The target is a predicted transcriptional regulator from Eubacteriales.

Target sequence: MNFDSKIPIYLQLHNHFQKLILSGELAPGMPIPSFRKIASEAQVNTNTVQRAMISLVHEGLVGKETGKGYSVIKDQEKIMYRRQELVQYTTKQFLHAMKALGYDRQQIIEVVFQYSNDNSDYGFENRIPTKGKLAER

Starting nanobody, numbered sequentially along the chain like the target: EVQLQASGGGLVQPGGSLRLSCAASGISFALITMSWYRQAPGKQREVVATITMFGVTDYQDSVEGRFTISRDMAKNTVYLQMNSLKPEDTAVYFCNAINPFAGDPQYWGQGTQVTVSS

Folding the sequences together gives this model.
């Protein structure tokens, strides 16, 4: 991924690994590559990787065993709980943003429906809501 | 098992373009680093372009600005767009995958011939 210059790099690394863990692509108990390997792969310094990994430990998704490197936690229930928390948080943030733009519940549902189909041909600008409902809100 | 299938080579004139493709199976594309290598007759195999598991790209100096590596996560495919081709780009091109989560084992695809005739 290309790093966004507006966001701290360590947080972007954190979010990248968080998504891999919560999606199941990094399975419970899977070892994390060394900080130097990750730094080389991401073209960042190792202190940035360490900071990201420490934040993943604080979130409870990554653990360190004495004498071993870092790994994804083995407790699948904790992973699923954290995933549920982030789904709830992300949904609240999405709804807040849409309401701030003047969308009501029905308009939000229509946008989600349109977007959840393949929208490479249908961006938000191509969405066709019920005109009267949108105009009256 | 991991399998890589490279394609898209051919004969082109100097200044022409080709796009190579390398489809991967048996591994999550989000967890691997992909590279294109090339080998000219009588030369050692050399890395041309790399895209890491984080999407960070790197290029050999001789191709930077002319070649672009990219990937399609949905198709598990990496591409090499080769523009402004020169006779010195003539080689067999190979795709390579490394899995950092498994101790860096390497996987190689079959080569595809690129020939740039003067």
């Amino acid at each position: 991924m290309n790093f966004d210059s507006k966001i701290p790099i360590y947080l972007q690394l954190h979010n990248h690994f968080q998504k891999l863990i919560l999606s199941g692509e990094l399975a419970p108990g899977m070892p994390i590559p060394s900080f130097r390997k990750i730094a080389s792969e991401a073209q960042v310094n190792t202190n940035t990787v360490q900071r990201a990994m420490i934040s993943l430990v604080h979130e409870g998704l990554v653990g360190k065993e004495t004498g071993k490197g870092y790994s994804v936690i083995k407790d699948q229930e904790k992973i699923m709980y954290r995933r549920q928390e982030l789904v709830q948080y992300t949904t609240k943030q999405f709804l807040h943003a849409m309401k701030a733009l003047g969308y009501d519940r029905q308009q939000i549902i229509e946008v989600v429906f349109q977007y959840s189909n393949d929208n490479s041909d249908y961006g938000f600008e191509n969405r066709i809501p019920t005109k009267g409902k949108l105009a009256e809100r | 098992e991991v399998q890589l299938q490279a394609s898209g080579g051919g004969l082109v004139q100097p200044g022409g373009s080709l796009r190579l493709s390398c489809a991967a199976s048996g591994i999550s594309f989000a967890l691997i680093t992909m590279s294109w290598y090339r080998q000219a007759p009588g030369k050692q195999r050399e890395v041309v372009a790399t895209i890491t598991m984080f999407g960070v790209t790197d290029y050999q100096d001789s191709v930077e600005g002319r070649f672009t590596i990219s990937r399609d996560m949905a198709k598990n495919t990496v591409y090499l767009q080769m523009n402004s081709l020169k006779p010195e780009d003539t080689a067999v091109y190979f795709c390579n995958a490394i899995n950092p989560f498994a101790g860096d084992p390497q996987y190689w695809g079959q080569g595809t011939q690129v020939t740039v005739s003067s």

Every structure and binding outcome here is computed, and none has been measured.

The first candidate carries V56N in the binder's CDR2. The starting nanobody has no reliable placement on the target, so Val56 has no contacts to assign. With this mutation, predicted affinity stays about where it is. Trading a hydrophobic side chain for a similarly sized amide leaves the placement unresolved, and the starting design remains the parent sequence.

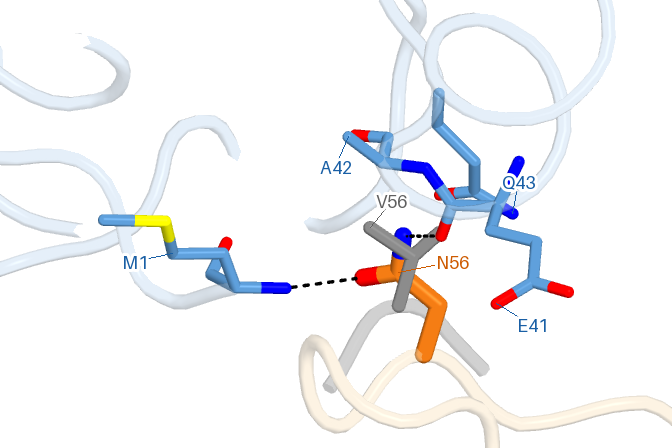
V56N near target Met1, Glu41, Ala42 and Gln43, with the old side chain in gray, the new one in orange and target residues in blue. Each close-up shows one of several predicted models, with close polar atoms joined by dashes; the text follows the consensus of the predictions, so the two can differ.

Next come S28H and T33S in CDR1, M53V in CDR2 and D104N in CDR3, all at positions without known partners. In silico, the set should lower affinity. The binder still has no dependable docking, so contacts cannot say which mutation matters, and the set is dropped.

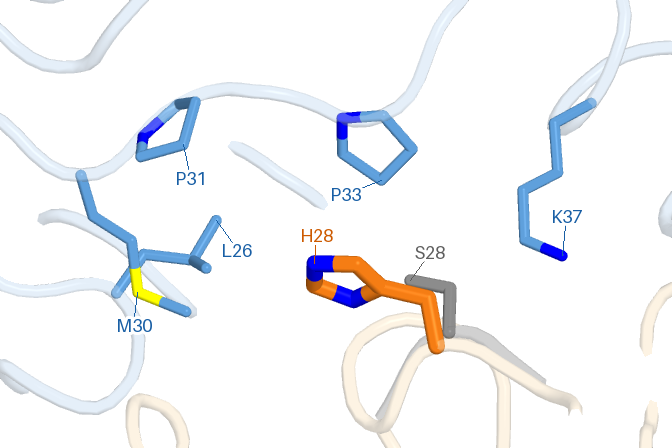
S28H with the designs superimposed, near target Leu26, Met30, Pro31, Pro33 and Lys37.

Another candidate combines S28K and L31A in CDR1 with P100D and F101L in CDR3, again with no established contacts. For predicted binding, the combination is detrimental. It adds charges and shrinks hydrophobic side chains, but with the complex still uncertain, the cause is unknown.

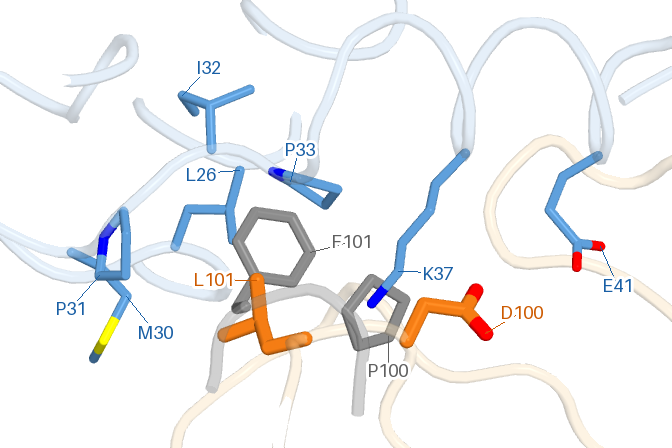
F101L and P100D near target Leu26, Met30, Pro33, Lys37 and Glu41.

F101I alone replaces a CDR3 aromatic ring, whose partners are undefined, with a branched aliphatic group. The computed consequence is weakened binding. No trustworthy interface emerges, though the result suggests that the ring's size or flat face is useful.

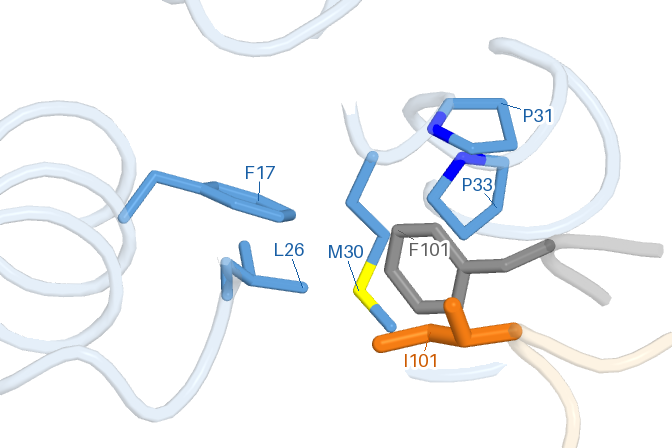
F101I near target Phe17, Leu26, Met30, Pro31 and Pro33.

A change is made to CDR2: F54R, at a phenylalanine with no assignable contacts. The predicted outcome for binding is a decline. The placement stays unclear, so it is only an inference that this position prefers a hydrophobic ring to a long, charged chain.

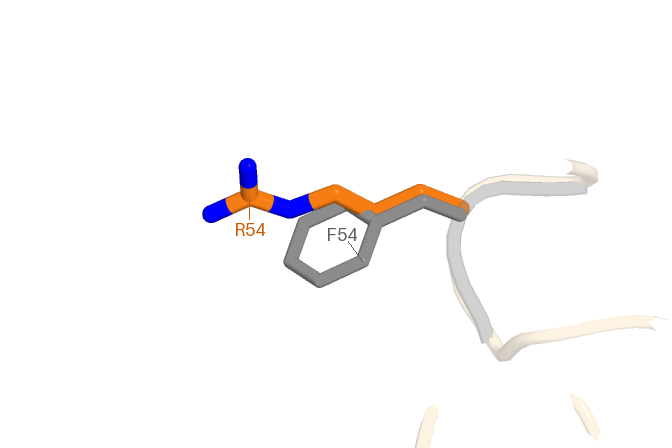
F54R with the designs superimposed and no target residue near enough to draw.

The next candidate joins F101I to T33S, G55L and D58E, none of which replaces a residue with defined partners. With these mutations, modelled affinity will probably decrease. Docking remains ambiguous. F101I is unfavorable alone and may contribute, but the other mutations cannot be judged separately.

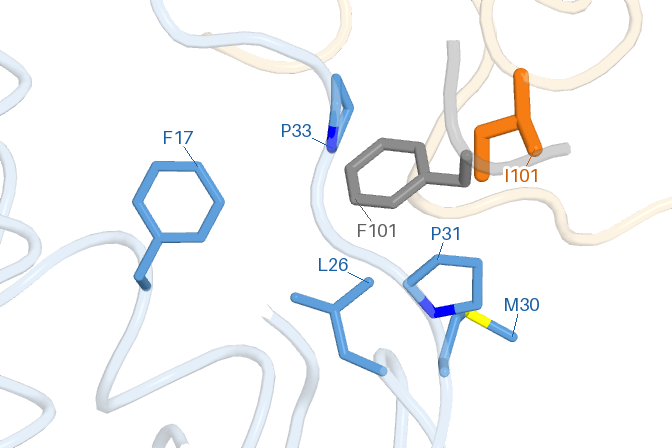
F101I in the combined candidate, near target Phe17, Leu26, Met30, Pro31 and Pro33.

S28L, T33Y, V56I and D58N add bulk to CDR1 and CDR2 and remove a negative charge, at positions whose contacts are unknown. In silico, they should reduce affinity. There is again no credible interface to explain why.

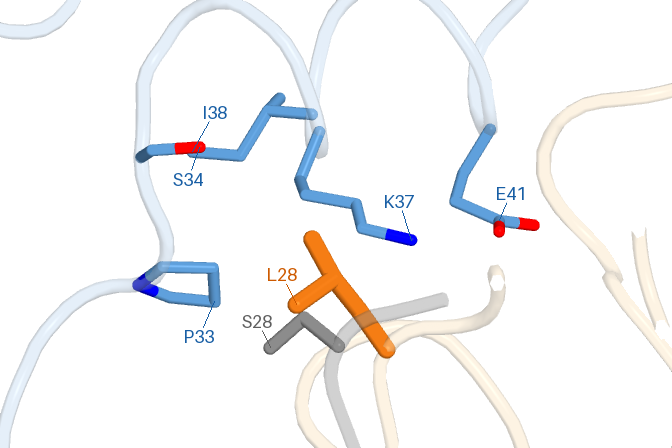
S28L with the designs superimposed, near target Pro33, Ser34, Lys37, Ile38 and Glu41.

M53R puts a positive charge in place of CDR2's Met53, which has no identified partner. For binding, the mutation is predicted to be detrimental. The nanobody still finds no definite site, leaving the reason open, and the parent sequence is still the starting one.

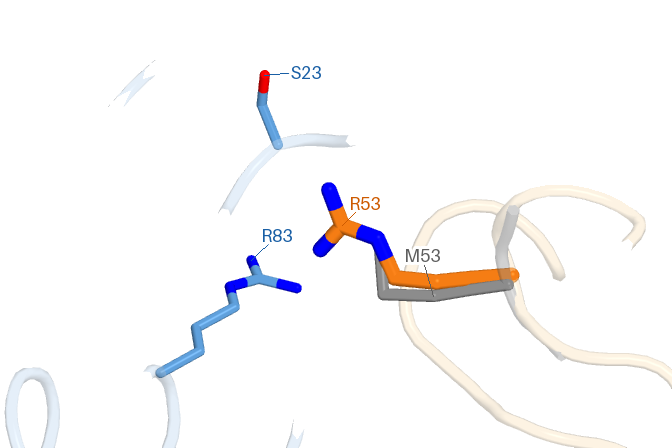
M53R with the designs superimposed, near target Ser23 and Arg83.

S28T adds a methyl group to CDR1's Ser28, also without assignable contacts. The predicted consequence is strengthened binding. The nanobody now takes up a well-defined position, with Thr28 resting against target Glu25. Threonine keeps the hydroxyl, and its branch may supply some packing surface or steady the loop. This candidate becomes the parent sequence.

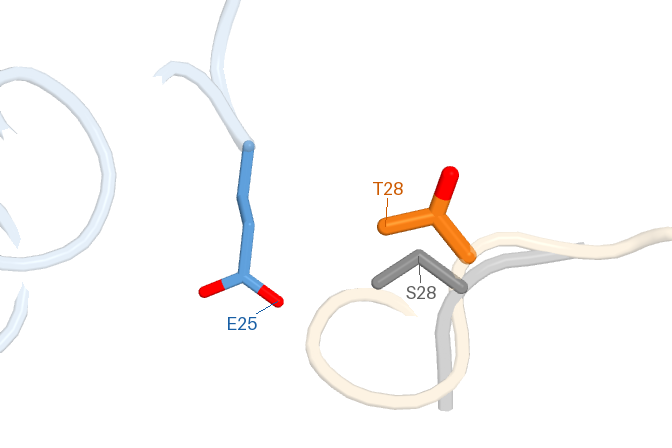
S28T beside target Glu25.

A charge is reversed in CDR2: D58K, where the aspartate only grazes target Gln43. The computed outcome is an improvement in binding. Lys58 lies against Gln43, probably because its longer chain reaches a surface that aspartate hardly can. No salt bridge appears, so any role for the charge is uncertain. D58K joins S28T in the parent sequence.

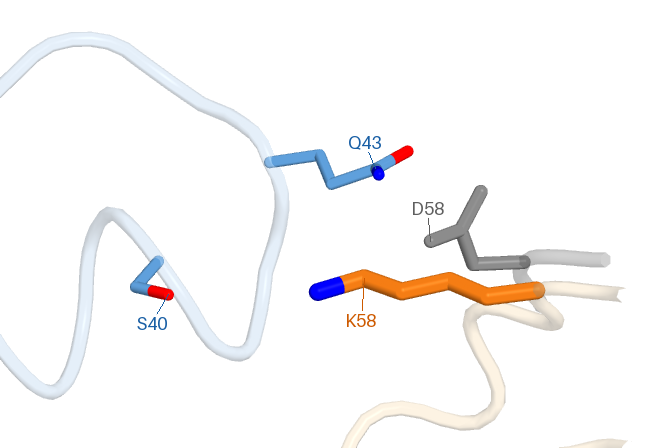
D58K beside target Ser40 and Gln43.

The following candidate carries T28E, T52K, F54Y and P100I. In the parent sequence, Thr28 touches target Glu25, Thr52 contacts target Glu41 and hydrogen-bonds to its backbone, and Pro100 leans on target Lys37. Binder Phe54 sits among target Leu13, His16, Phe17, Ile38, Glu41 and Ala42, with a main-chain hydrogen bond to target Met1.

With these mutations, predicted affinity falls sharply, and the defined placement is lost. A glutamate beside target Glu25, a long lysine replacing a compact threonine and a hydroxyl in a mostly hydrophobic pocket are all plausible causes that this candidate cannot separate.

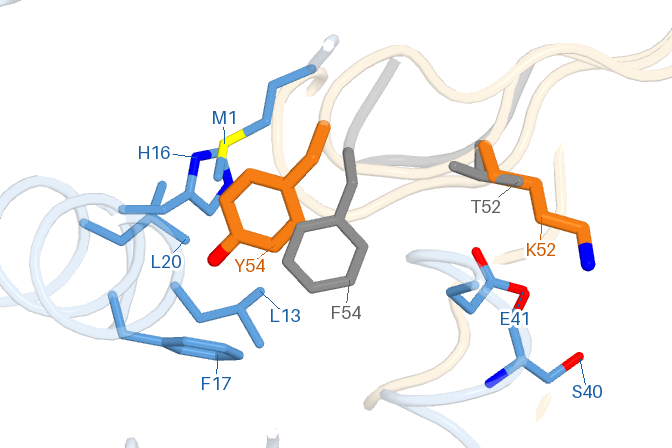
F54Y and T52K with the designs superimposed, near target Leu13, His16, Phe17, Ser40 and Glu41.

M53I changes a binder methionine that only brushes target His16, Leu20 and Glu41. In silico, it should leave affinity essentially unaltered. The backbone of Ile53 hydrogen-bonds to target His16 and Glu41, while binder Phe101 loses its contact with target Met30. The gain and loss may offset each other, and the parent sequence is kept.

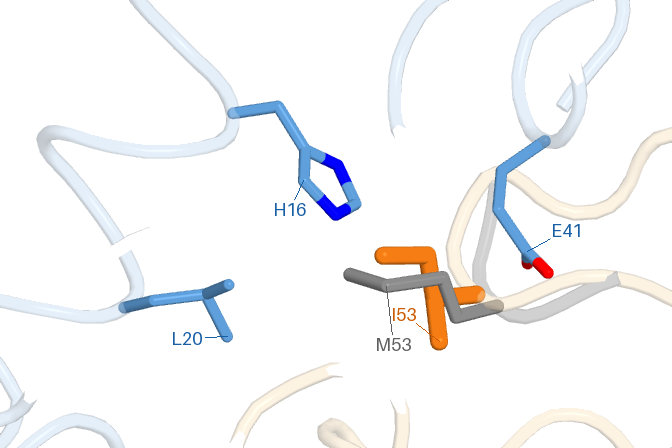
M53I beside target His16, Leu20 and Glu41.

F54Y by itself adds a hydroxyl to the ring held in the target pocket around Leu13, Phe17 and Ile38. For predicted binding, it is severely detrimental. The nanobody no longer docks in any convincing way. The pocket probably lacks the room or the hydrogen-bond partner that a buried hydroxyl needs. This mutation could by itself account for the drop in the earlier combination containing it, although that does not clear its companions.

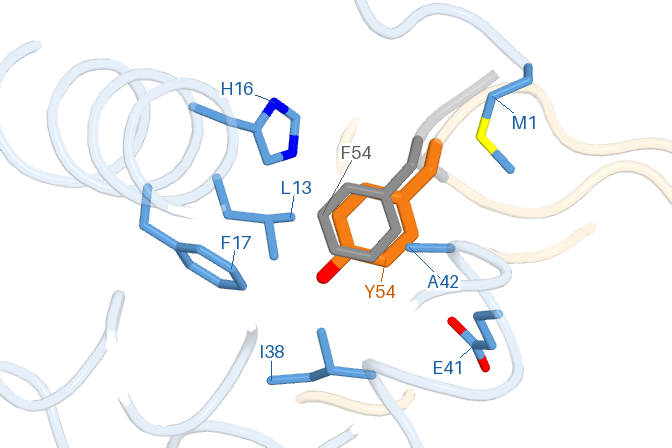
F54Y among target Leu13, His16, Phe17, Ile38, Glu41 and Ala42.

T28Y, L31S, T52S and F54L arrive together. Binder Leu31 lies on target Leu20 and Leu26, while Thr28, Thr52 and Phe54 meet the target at Glu25, Glu41 and the pocket, respectively. The modelled consequence is greatly weakened binding, with no reliable complex left to inspect. Trimming several contacting side chains probably removes too much nonpolar surface, and the bulky tyrosine may also fit poorly.

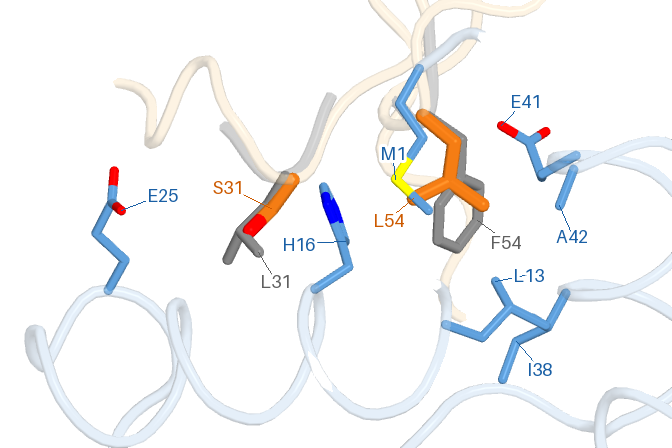
F54L and L31S with the designs superimposed, near target Leu13, His16, Glu25, Ile38 and Ala42.

The binder next receives T28S, I32V, V56N and I98R. Its Thr28 touches target Glu25 and its Val56 rests on target Ala42 and Gln43, whereas Ile32 and Ile98 make no lasting contact. The predicted outcome is a steep decline.

Ser28 hydrogen-bonds to target Glu25, and Asn56 bonds to the backbones of target Met1 and Ala42 while still touching Gln43. However, Arg98 brings a positive charge close to target Lys37, and binder Lys58 loses Gln43. Repulsion, lost packing and the reversal of S28T may all contribute. New hydrogen bonds need not compensate, since polar groups must give up water to form them.

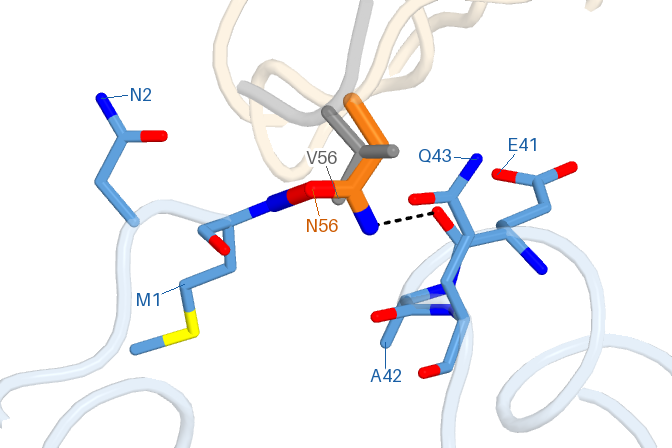
V56N near target Met1, Asn2, Glu41, Ala42 and Gln43.

Another candidate combines I32L, M53I, P100I and P105K. Binder Ile32 and Pro105 have no persistent partners, Met53 skims the target, and Pro100 contacts target Lys37. With this set, affinity is expected to increase.

Ile100 spreads across target Pro33, Lys37 and Glu41, and the Ile53 backbone hydrogen-bonds to target His16. Leu32 and Lys105 form no steady contacts. The gain comes even though binder Phe54 loses its bond to target Met1 and binder Phe101 loses target Met30. Broader packing by Ile100 is a reasonable explanation, given that M53I alone is about neutral, but replacing prolines may also reshape CDR3. All four mutations enter the parent sequence.

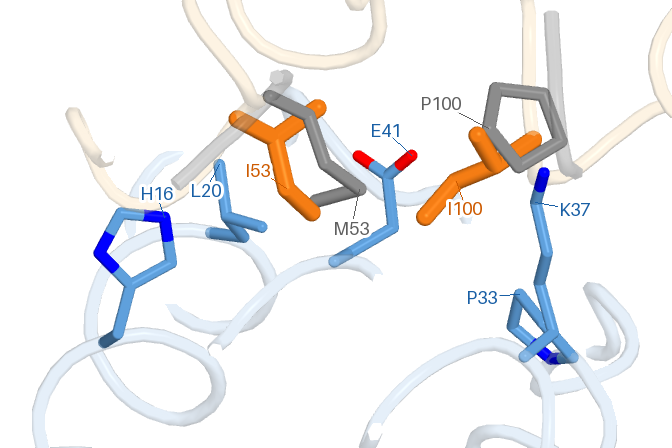
P100I and M53I near target His16, Leu20, Pro33, Lys37 and Glu41.

A30V enlarges a CDR1 alanine that lightly touches target Leu20 and Glu25. In silico, it should lower affinity substantially. Val30 makes fuller contact with both residues, so the contacts do not explain the loss. Perhaps the branched side chain strains the loop or crowds the edge of the interface. Alanine stays.

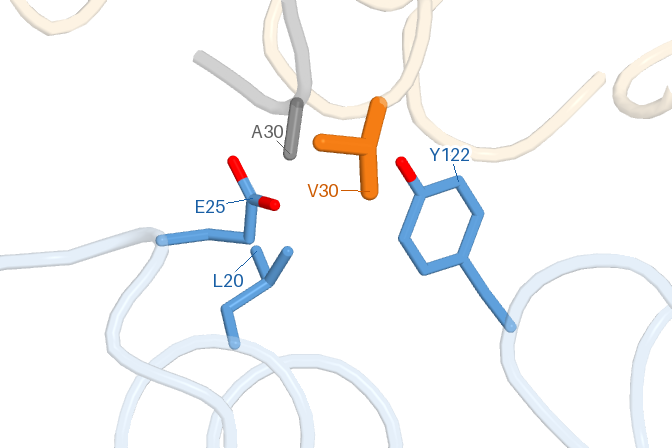
A30V near target Leu20, Glu25 and Tyr122.

F54L alone replaces the binder ring that contacts target Leu13, His16, Phe17, Ile38, Glu41 and Ala42. For computed binding, the mutation is detrimental. Leu54 keeps Leu13, His16 and Ala42 but loses the rest, while binder Leu31 picks up target Glu25. Leucine seems to suit the pocket's chemistry without filling it, so phenylalanine is retained.

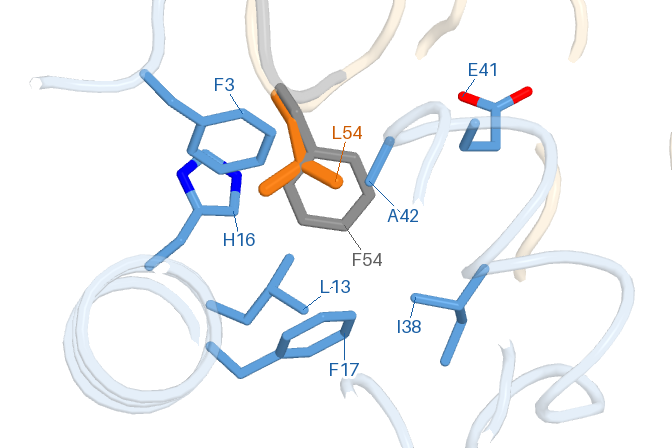
F54L among target Phe3, Leu13, His16, Phe17, Ile38, Glu41 and Ala42.

The best design overall carries S28T, I32L, M53I, D58K, P100I and P105K. It has a well-defined modelled interface and is predicted to bind far better than the starting nanobody.

Final sequence: EVQLQASGGGLVQPGGSLRLSCAASGITFALLTMSWYRQAPGKQREVVATITIFGVTKYQDSVEGRFTISRDMAKNTVYLQMNSLKPEDTAVYFCNAINIFAGDKQYWGQGTQVTVSS

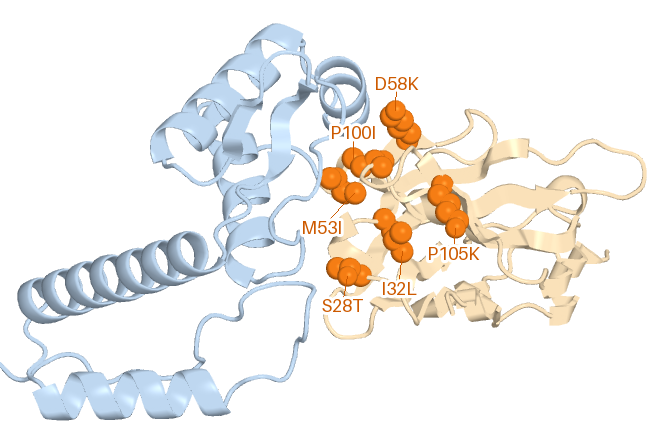
The whole final complex, with the target in pale blue, the binder in pale orange and side chains that differ from the start as orange spheres.

The predictions favor a binder built around phenylalanine at position 54, filling the largely hydrophobic pocket between the target's Leu13, His16 and Phe17 and its Ile38, Glu41 and Ala42. Polar contacts flank this anchor: binder Thr33 and Thr52 hydrogen-bond to target Glu41, and the backbone at position 53 bonds to target His16. Binder Val56 covers target Ala42 and Gln43, although asparagine is about neutral there in the starting design. Single mutations support a long lysine at 58 to reach target Gln43 and a compact threonine at 28 against target Glu25.

The rest of the modelled interface is mostly hydrophobic. Binder Leu31 lies on target Leu20, Ile100 on target Pro33, Lys37 and Glu41, and the Phe101 ring on target Phe17, Leu26 and Pro33. Binder Asp104 adds a salt bridge to target Lys37.

The predictions disfavor tyrosine, arginine or leucine at binder position 54, isoleucine at 101, arginine at 53 and valine in place of the small Ala30. With less certainty, since it appears only in a combination, they also argue against a positive charge at 98, close to target Lys37.